# Side-chain swaps in a minibinder against a dinitrogenase cofactor biosynthesis protein

A tyrosine provides the only aromatic ring in this largely helical site on the target, a dinitrogenase iron-molybdenum cofactor biosynthesis domain-containing protein. With a methionine and nearby alanines, it forms a nonpolar patch edged by charged residues.

Target sequence: MKKKFAFLLMGAHYDPQQHSARFETEKQVTYIYTVKDPQEAYAKVAELKEAGVGAIELCGAFGEGMARRIIDMTEGKIAVGFVVHLPEQDEIFARFFQK

Starting binder: NDDEVFELDLENEDTRDDVIIAMALAFHALKRRHRQGRLSRRRFRRLDRLHQRALRGIDKEAAQEFIRLAQRALRGDKARREMIRFLRQ

In silico complex, binder last:
Amino acid sequence: MKKKFAFLLMGAHYDPQQHSARFETEKQVTYIYTVKDPQEAYAKVAELKEAGVGAIELCGAFGEGMARRIIDMTEGKIAVGFVVHLPEQDEIFARFFQK
Amino acid sequence: NDDEVFELDLENEDTRDDVIIAMALAFHALKRRHRQGRLSRRRFRRLDRLHQRALRGIDKEAAQEFIRLAQRALRGDKARREMIRFLRQ
């Protein structure tokens, strides 16, 4: 059975129904999902857990706190990572997103 | 089997997130049980409506009722303990 991998993007401007993607290689199925806020993020993770997803990557909007909660809700059985910036990039990112 | 009653402090952001997580874990387990024929369509629709109400503005009364009914519907299911664990935090 092919491995299932998901990348989650969080931002208030997303429409999760329209802003998603799926692609498949010989090694795995990859899902790109969006969520508007932490409430939707946790609901999506519960869905992915039930669907048998084996690894989840979280975009930079999540942070360590949400990542630890997601590891806990998946009982440590799903590989969970999250994106961080090199500290010297923080100002450029702040300007790009404009807070 | 005595179902636990929880005092929900939804003004605390961390407690609110734990309640949201608990309900999400329970809801997806309820969907699975419904697909497997282990939860009637009528019971599942009631739980679904309560869950949706609880998420809209974090309706405390709907959340408490969802949790009460979910505990009964998930007897013998690992998801019951998972839900309770988050609610006790």

All structures here were computed, and each change in binding reflects how a prediction model rated the interface, with nothing measured.

The binder's first helix lay across target Tyr42 and Met73, its second reached target Gln39, and its fourth met the charged edge around target Asp72. Each variant was built on and compared with the best design so far, called the reference.

## 1. Positions 18 and 35

Swapping binder aspartate 18 to tryptophan and arginine 35 to tyrosine, both in the first helix, was predicted to impair binding. Asp18 had formed a salt bridge with target Arg69, while Arg35 had no lasting contact. Losing that charge pair may have mattered, but the variant could not be placed reliably.

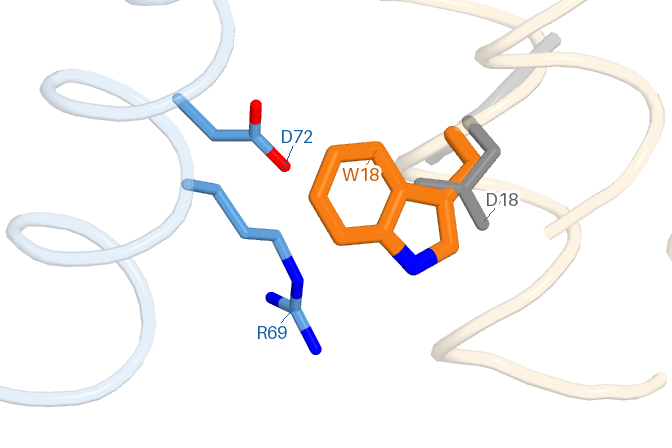
Aspartate 18 to tryptophan near target Arg69 and Asp72, with the old side chain gray, the new one orange and target residues blue. These views use one predicted model apiece and draw its polar contacts as dashes; only those that persist from model to model count as bonds in the text.

## 2. Positions 35 and 55

Changing arginine 35 to leucine and leucine 55 to isoleucine left predicted binding about the same. Position 35 still had no regular partner. In the second helix, Leu55 had rested against target Gln39 and made a backbone hydrogen bond to it. Ile55 only grazed it, suggesting that this contact could loosen cheaply.

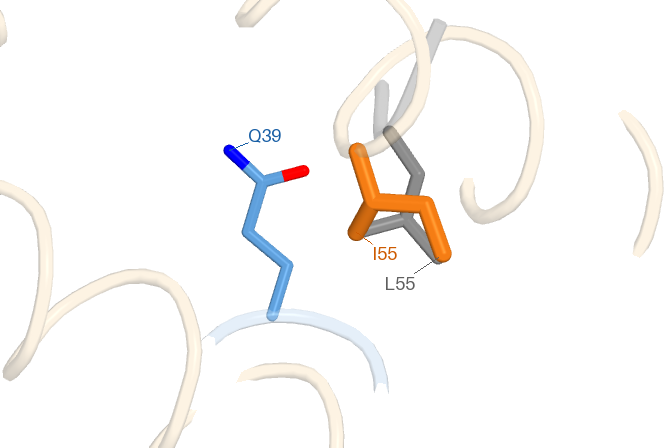
Leucine 55 to isoleucine beside target Gln39.

## 3. Positions 21 and 86

Isoleucine 21 to tyrosine, with phenylalanine 86 to tyrosine, gave a large predicted loss. Ile21 had nestled among target Tyr42, Arg69 and Met73, and Phe86, in the fourth helix, against Asp72 and Met73. No dependable complex emerged; extra bulk or a buried hydroxyl at either position could have been responsible.

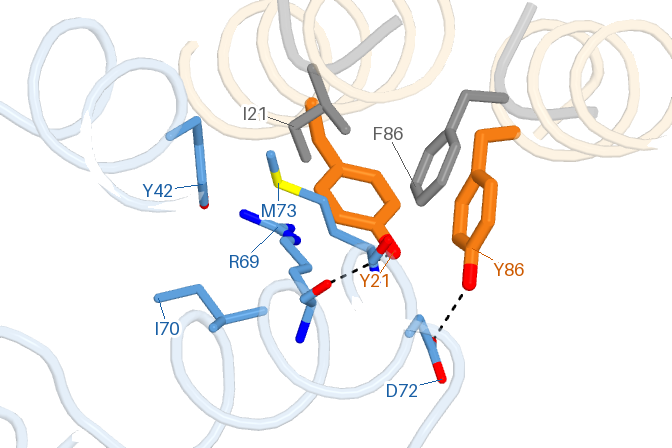
Isoleucine 21 and phenylalanine 86, each to tyrosine, with target Tyr42, Arg69, Asp72 and Met73.

## 4. Positions 28 and 54

Swapping histidine 28 to valine and alanine 54 to phenylalanine was predicted to improve binding greatly, and this variant became the reference. Val28 kept the histidine's contacts with target Ala46, Glu47 and Glu50, while Phe54, in the second helix, had no consistent target partner. Binder Ala24 now met target Ala43 and binder Lys31 paired with Glu47, although the backbone hydrogen bond from Leu55 disappeared. Compact, nonpolar valine may have seated the first helix better, but neither swap was tested alone.

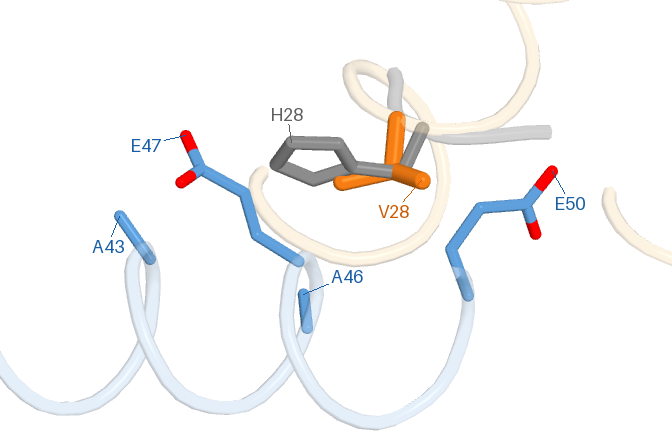
Histidine 28 to valine among target Ala43, Ala46, Glu47 and Glu50.

## 5. Position 17

A predicted loss followed the swap of aspartate 17 to tyrosine. Asp17 had lain against target Tyr42 and Arg69, forming a salt bridge with the latter. The ring kept both neighbours and reached target Pro38, but the added surface apparently could not replace the negative charge.

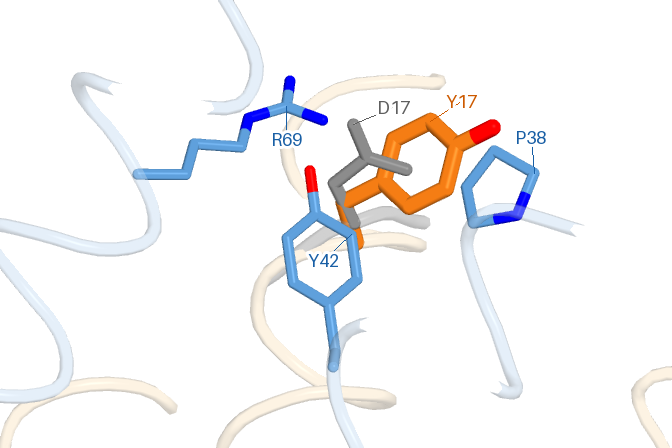
Aspartate 17 to tyrosine with target Pro38, Tyr42 and Arg69.

## 6. Positions 18 and 25

Together, aspartate 18 to glutamate and leucine 25 to tyrosine were predicted to impair binding severely. In the reference, Asp18 only brushed target Arg69, whereas Leu25 sat against Met73. The variant's placement was uncertain, but a large, partly polar ring beside the methionine seemed the likelier cause.

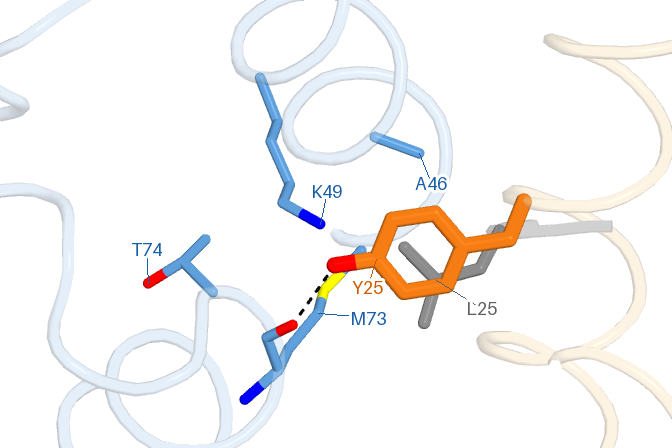
Leucine 25 to tyrosine near target Ala46, Lys49, Met73 and Thr74.

## 7. Position 18

Aspartate 18 to tyrosine made little difference to predicted binding. The glancing contact with target Arg69 vanished, binder Asp17 gained a hydrogen bond to target Tyr42, and binder Arg85 lost one to the backbone of target Asp72. Position 18 therefore looked peripheral in this reference, which strengthened the suspicion against Tyr25 in the previous variant.

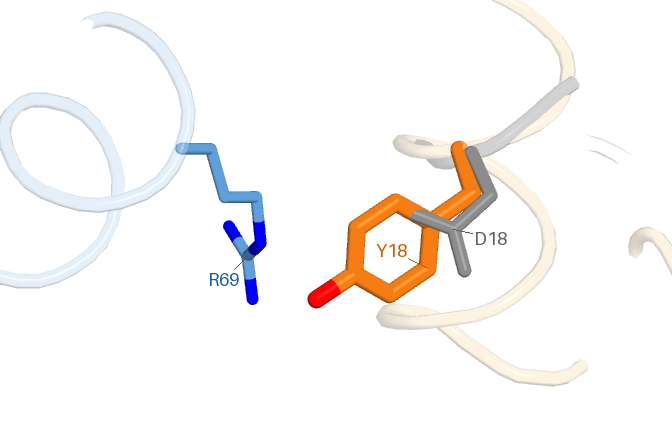
Aspartate 18 to tyrosine beside target Arg69.

## 8. Positions 32 and 82

Changing arginine 32 to histidine and glutamate 82 to glutamine produced a predicted loss. Arg32 had formed a salt bridge with target Glu50, which the shorter histidine scarcely reached. In the fourth helix, position 82 traded a salt bridge with target Lys49 for a hydrogen bond to Glu75. Binder Lys31 also parted from target Glu47, so weaker charge pairing was a plausible cause.

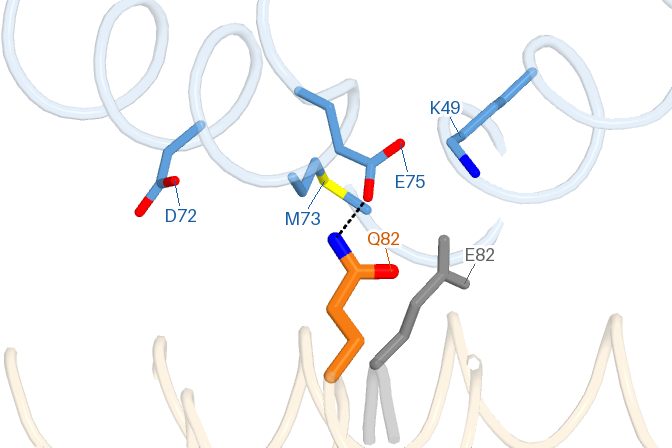
Glutamate 82 to glutamine with target Lys49, Asp72, Met73 and Glu75.

## 9. Positions 21 and 58

With isoleucine 21 to leucine and isoleucine 58 to arginine, the predicted loss was large. Ile21 had occupied the middle of the site, and Ile58, in a loop, had leaned on target Gln39. Without a trustworthy bound structure, the effect of reshaping one could not be separated from that of charging the other.

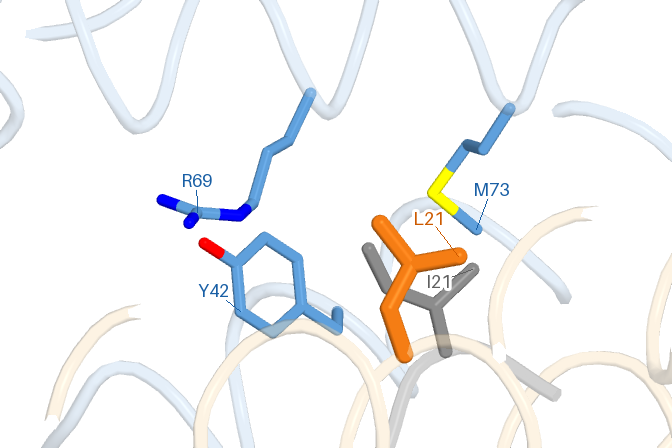
Isoleucine 21 to leucine among target Tyr42, Arg69 and Met73.

## 10. Positions 24 and 28

Swapping alanine 24 to asparagine and valine 28 to alanine was predicted to impair binding sharply. Ala24 had fitted against target Ala43, and Val28 against Ala46, Glu47 and Glu50. A polar amide may have crowded the first spot, or alanine underfilled the second; the modelled complex was too uncertain to tell.

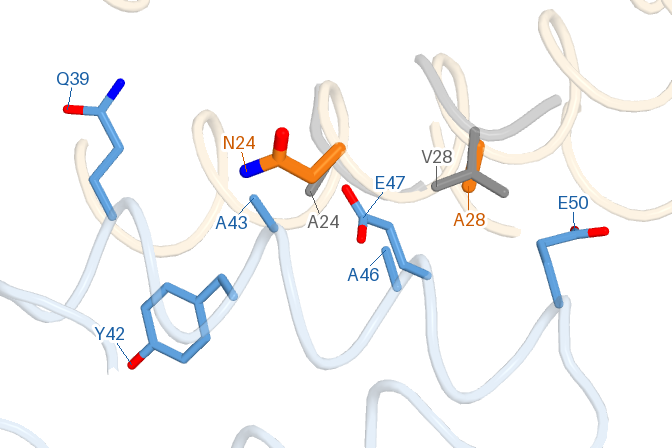
Alanine 24 to asparagine and valine 28 to alanine, with target Ala43, Ala46, Glu47 and Glu50.

## 11. Positions 20 and 21

Isoleucine 20 to leucine, combined with isoleucine 21 to leucine, brought a large predicted loss. Both isoleucines had touched target Tyr42, with Ile20 also meeting Gln39, and the variant found no convincing position. Leucine matches isoleucine in size but branches farther from the backbone, so shape probably mattered as well as hydrophobicity.

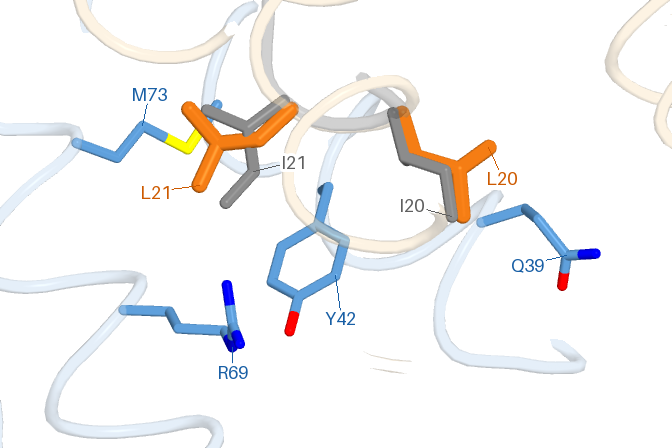
Isoleucines 20 and 21, each to leucine, beside target Gln39, Tyr42, Arg69 and Met73.

## 12. Positions 21 and 85

Pairing isoleucine 21 to leucine with arginine 85 to asparagine was predicted to impair binding heavily. Arg85 had held target Asp72 through a salt bridge and a hydrogen bond to its backbone, a role ill suited to short, neutral asparagine. The new contacts could not be assigned. Leu21, shared by three large losses, was suspect but never isolated.

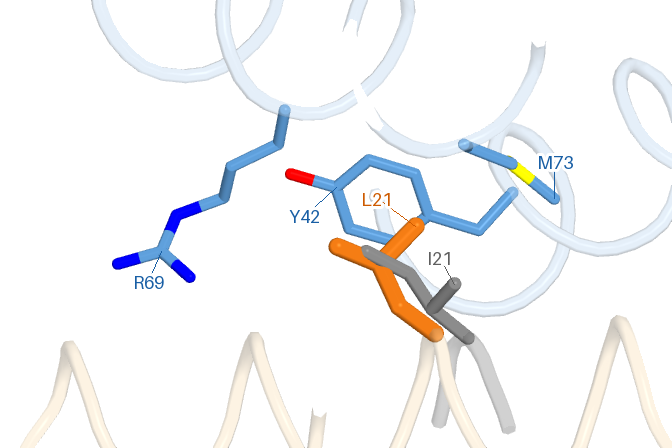
Isoleucine 21 to leucine facing target Tyr42, Arg69 and Met73.

## 13. Position 25

On its own, leucine 25 to isoleucine gave a predicted loss. Leucine had pressed against target Met73, whereas isoleucine only skimmed Met73 and Ala46. Binder Arg85 also lost its hydrogen bond to the target backbone. Branching nearer the binder's backbone probably drew nonpolar bulk away from the methionine.

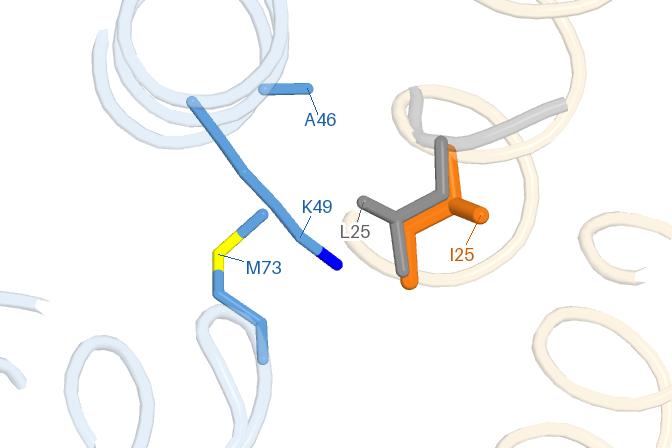
Leucine 25 to isoleucine near target Ala46, Lys49 and Met73.

## 14. Position 31

The swap of lysine 31 to tyrosine was predicted to impair binding greatly. The salt bridge to target Glu47 disappeared, the ring found no stable partner, and binder Ala24 came away from target Ala43. The lysine's long, positive side chain may thus have helped hold the first helix down.

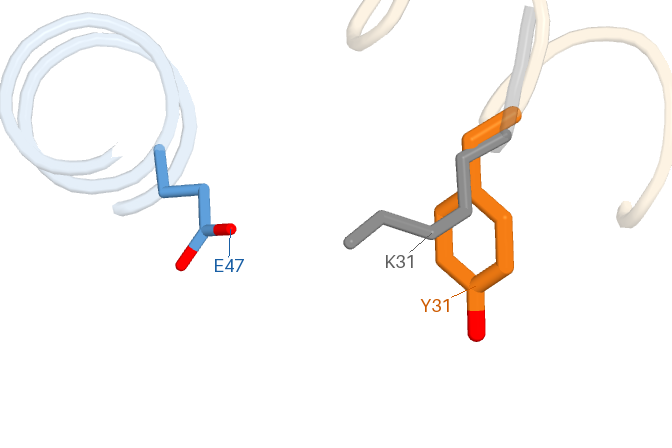
Lysine 31 to tyrosine beside target Glu47.

## 15. Positions 21 and 25

Isoleucine 21 to serine and leucine 25 to phenylalanine led to a steep predicted loss. Both original residues had covered target Met73, and the variant had no reliable placement. Small, polar serine would leave nonpolar surface bare, while a rigid ring might not fit the leucine's space.

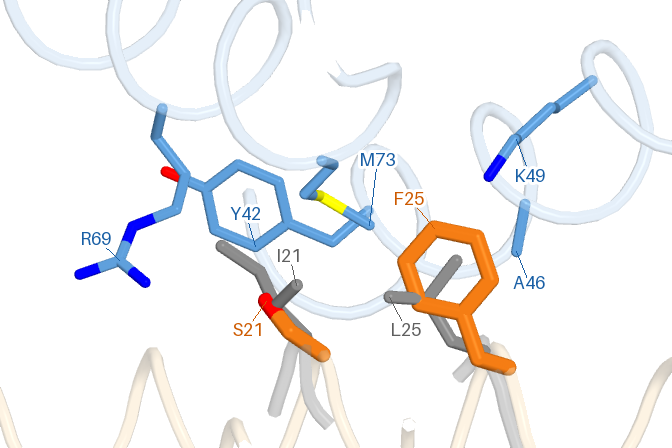
Isoleucine 21 to serine and leucine 25 to phenylalanine, with target Tyr42, Ala46, Arg69 and Met73.

## 16. Positions 20 and 21

After swapping isoleucine 20 to tyrosine and isoleucine 21 to arginine, predicted binding was essentially unchanged. Tyr20 still met target Gln39 and Tyr42. Arg21 kept the packing against Tyr42, Arg69 and Met73, presumably through its hydrocarbon stem, and added a salt bridge to target Asp72 and a hydrogen bond to the Arg69 backbone. Losses elsewhere, including binder Asp14's salt bridge to Arg69, may have offset these. Neither swap was kept.

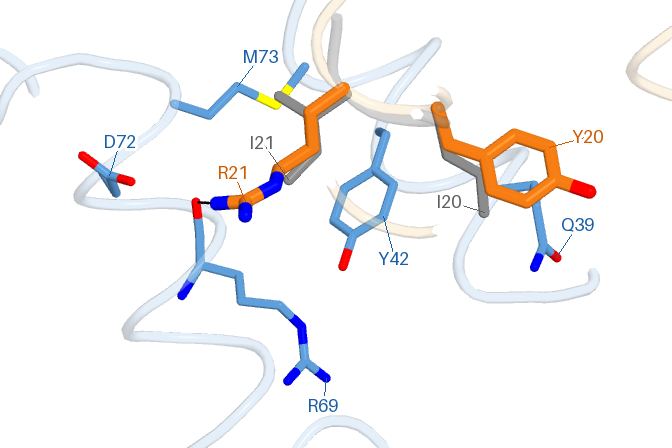
Isoleucine 20 to tyrosine and isoleucine 21 to arginine among target Gln39, Tyr42, Arg69, Asp72 and Met73.

## 17. Positions 58 and 82

Isoleucine 58 to lysine, with glutamate 82 to glutamine, yielded a predicted gain and became the reference. Lys58 replaced packing against target Gln39 with a hydrogen bond, and binder Leu55 regained its backbone bond there. Gln82 gave up the salt bridge to target Lys49, but hydrogen-bonded to Glu75, where two negative charges had been close. Either swap could have helped, and the result cast suspicion on His32 in variant 8, which also carried Gln82.

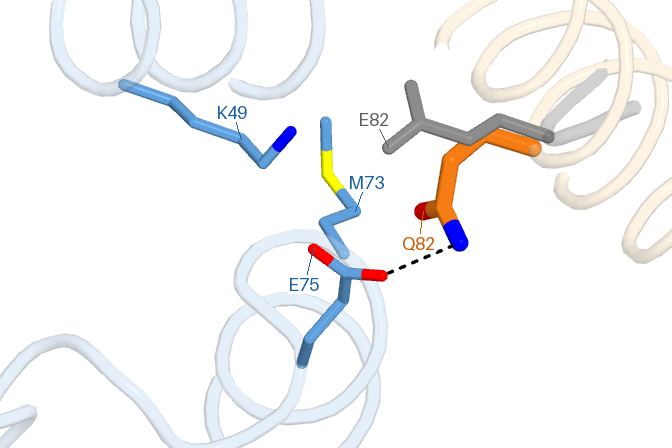
Glutamate 82 to glutamine near target Lys49, Met73 and Glu75.

## 18. Position 20

Changing isoleucine 20 to alanine was predicted to improve binding, and the swap was carried forward. Ala20 touched target Gln39 but no longer Tyr42. Around it, binder Arg16 reached Gln39, Asp17 hydrogen-bonded to Tyr42, and Ala24 settled against target Ala43. The smaller side chain seemingly let this stretch sit closer, outweighing lost contacts from binder Leu25, Leu55 and Gln82.

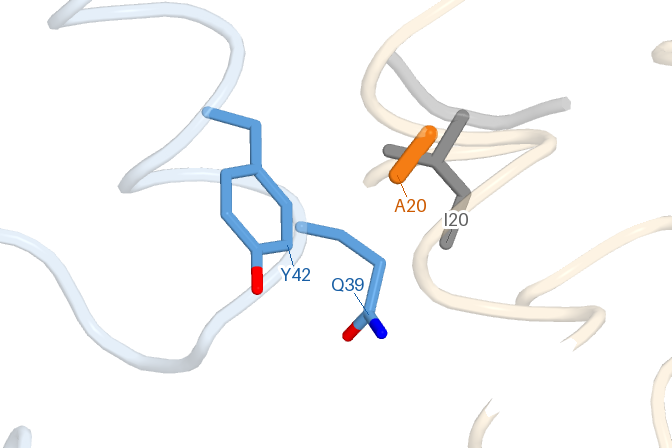
Isoleucine 20 to alanine beside target Gln39 and Tyr42.

## 19. Position 20

Alanine 20 to phenylalanine caused a large predicted loss. The ring reached target Tyr42 as well as Gln39, but binder Arg16 and Phe54 lost their hold on Gln39, and binder Lys58 its salt bridge with target Asp37. Despite some new contacts elsewhere, bulk here probably wedged these neighbours away.

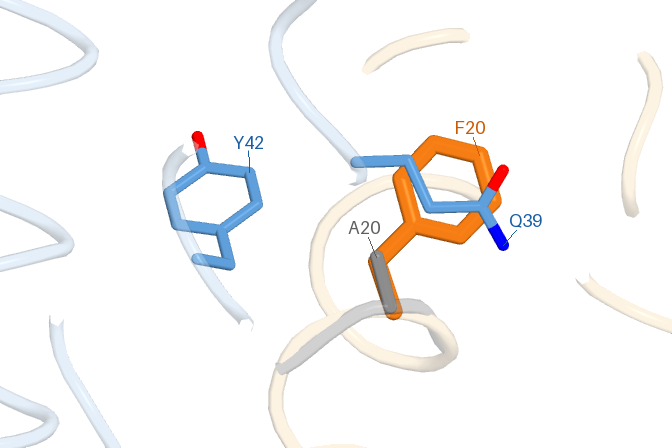
Alanine 20 to phenylalanine beside target Gln39 and Tyr42.

## What this target wants from a binder

The best design was variant 18, a large predicted gain over the start. It combined isoleucine 20 to alanine, histidine 28 to valine, alanine 54 to phenylalanine, isoleucine 58 to lysine and glutamate 82 to glutamine.

Final binder: NDDEVFELDLENEDTRDDVAIAMALAFVALKRRHRQGRLSRRRFRRLDRLHQRFLRGKDKEAAQEFIRLAQRALRGDKARRQMIRFLRQ

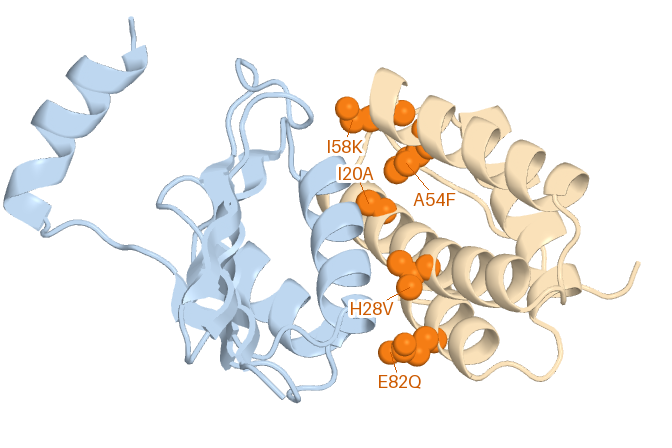
The final complex, with the target pale blue, the binder pale orange and side chains that differ from the start as orange spheres.

The predictions favored a closely fitted first helix, with Ile21 against target Tyr42, Arg69 and Met73, Leu25 on Met73, and compact nonpolar residues at 20, 24 and 28. Alanine did best at 20, although tyrosine there was tolerated in combination with Arg21. Support for Ile21, Ala24 and Val28 came only from paired swaps.

Around that core, they favored complementary charges: binder Asp14 and Asp17 toward target Arg69, Lys31 and Arg32 toward target Glu47 and Glu50, and Arg85 toward target Asp72. Lys31 appeared worth keeping, though its salt bridge was absent from the final model. Lysine at 58 and neutral glutamine at 82 were favored as a pair, while positions 18 and 35 allowed some freedom.

The predictions argued against tyrosine at 17 or 31, phenylalanine at 20, and isoleucine or, less certainly, aromatic rings at 25. Near the target's methionine, even an exchange between leucine and isoleucine could carry a predicted cost.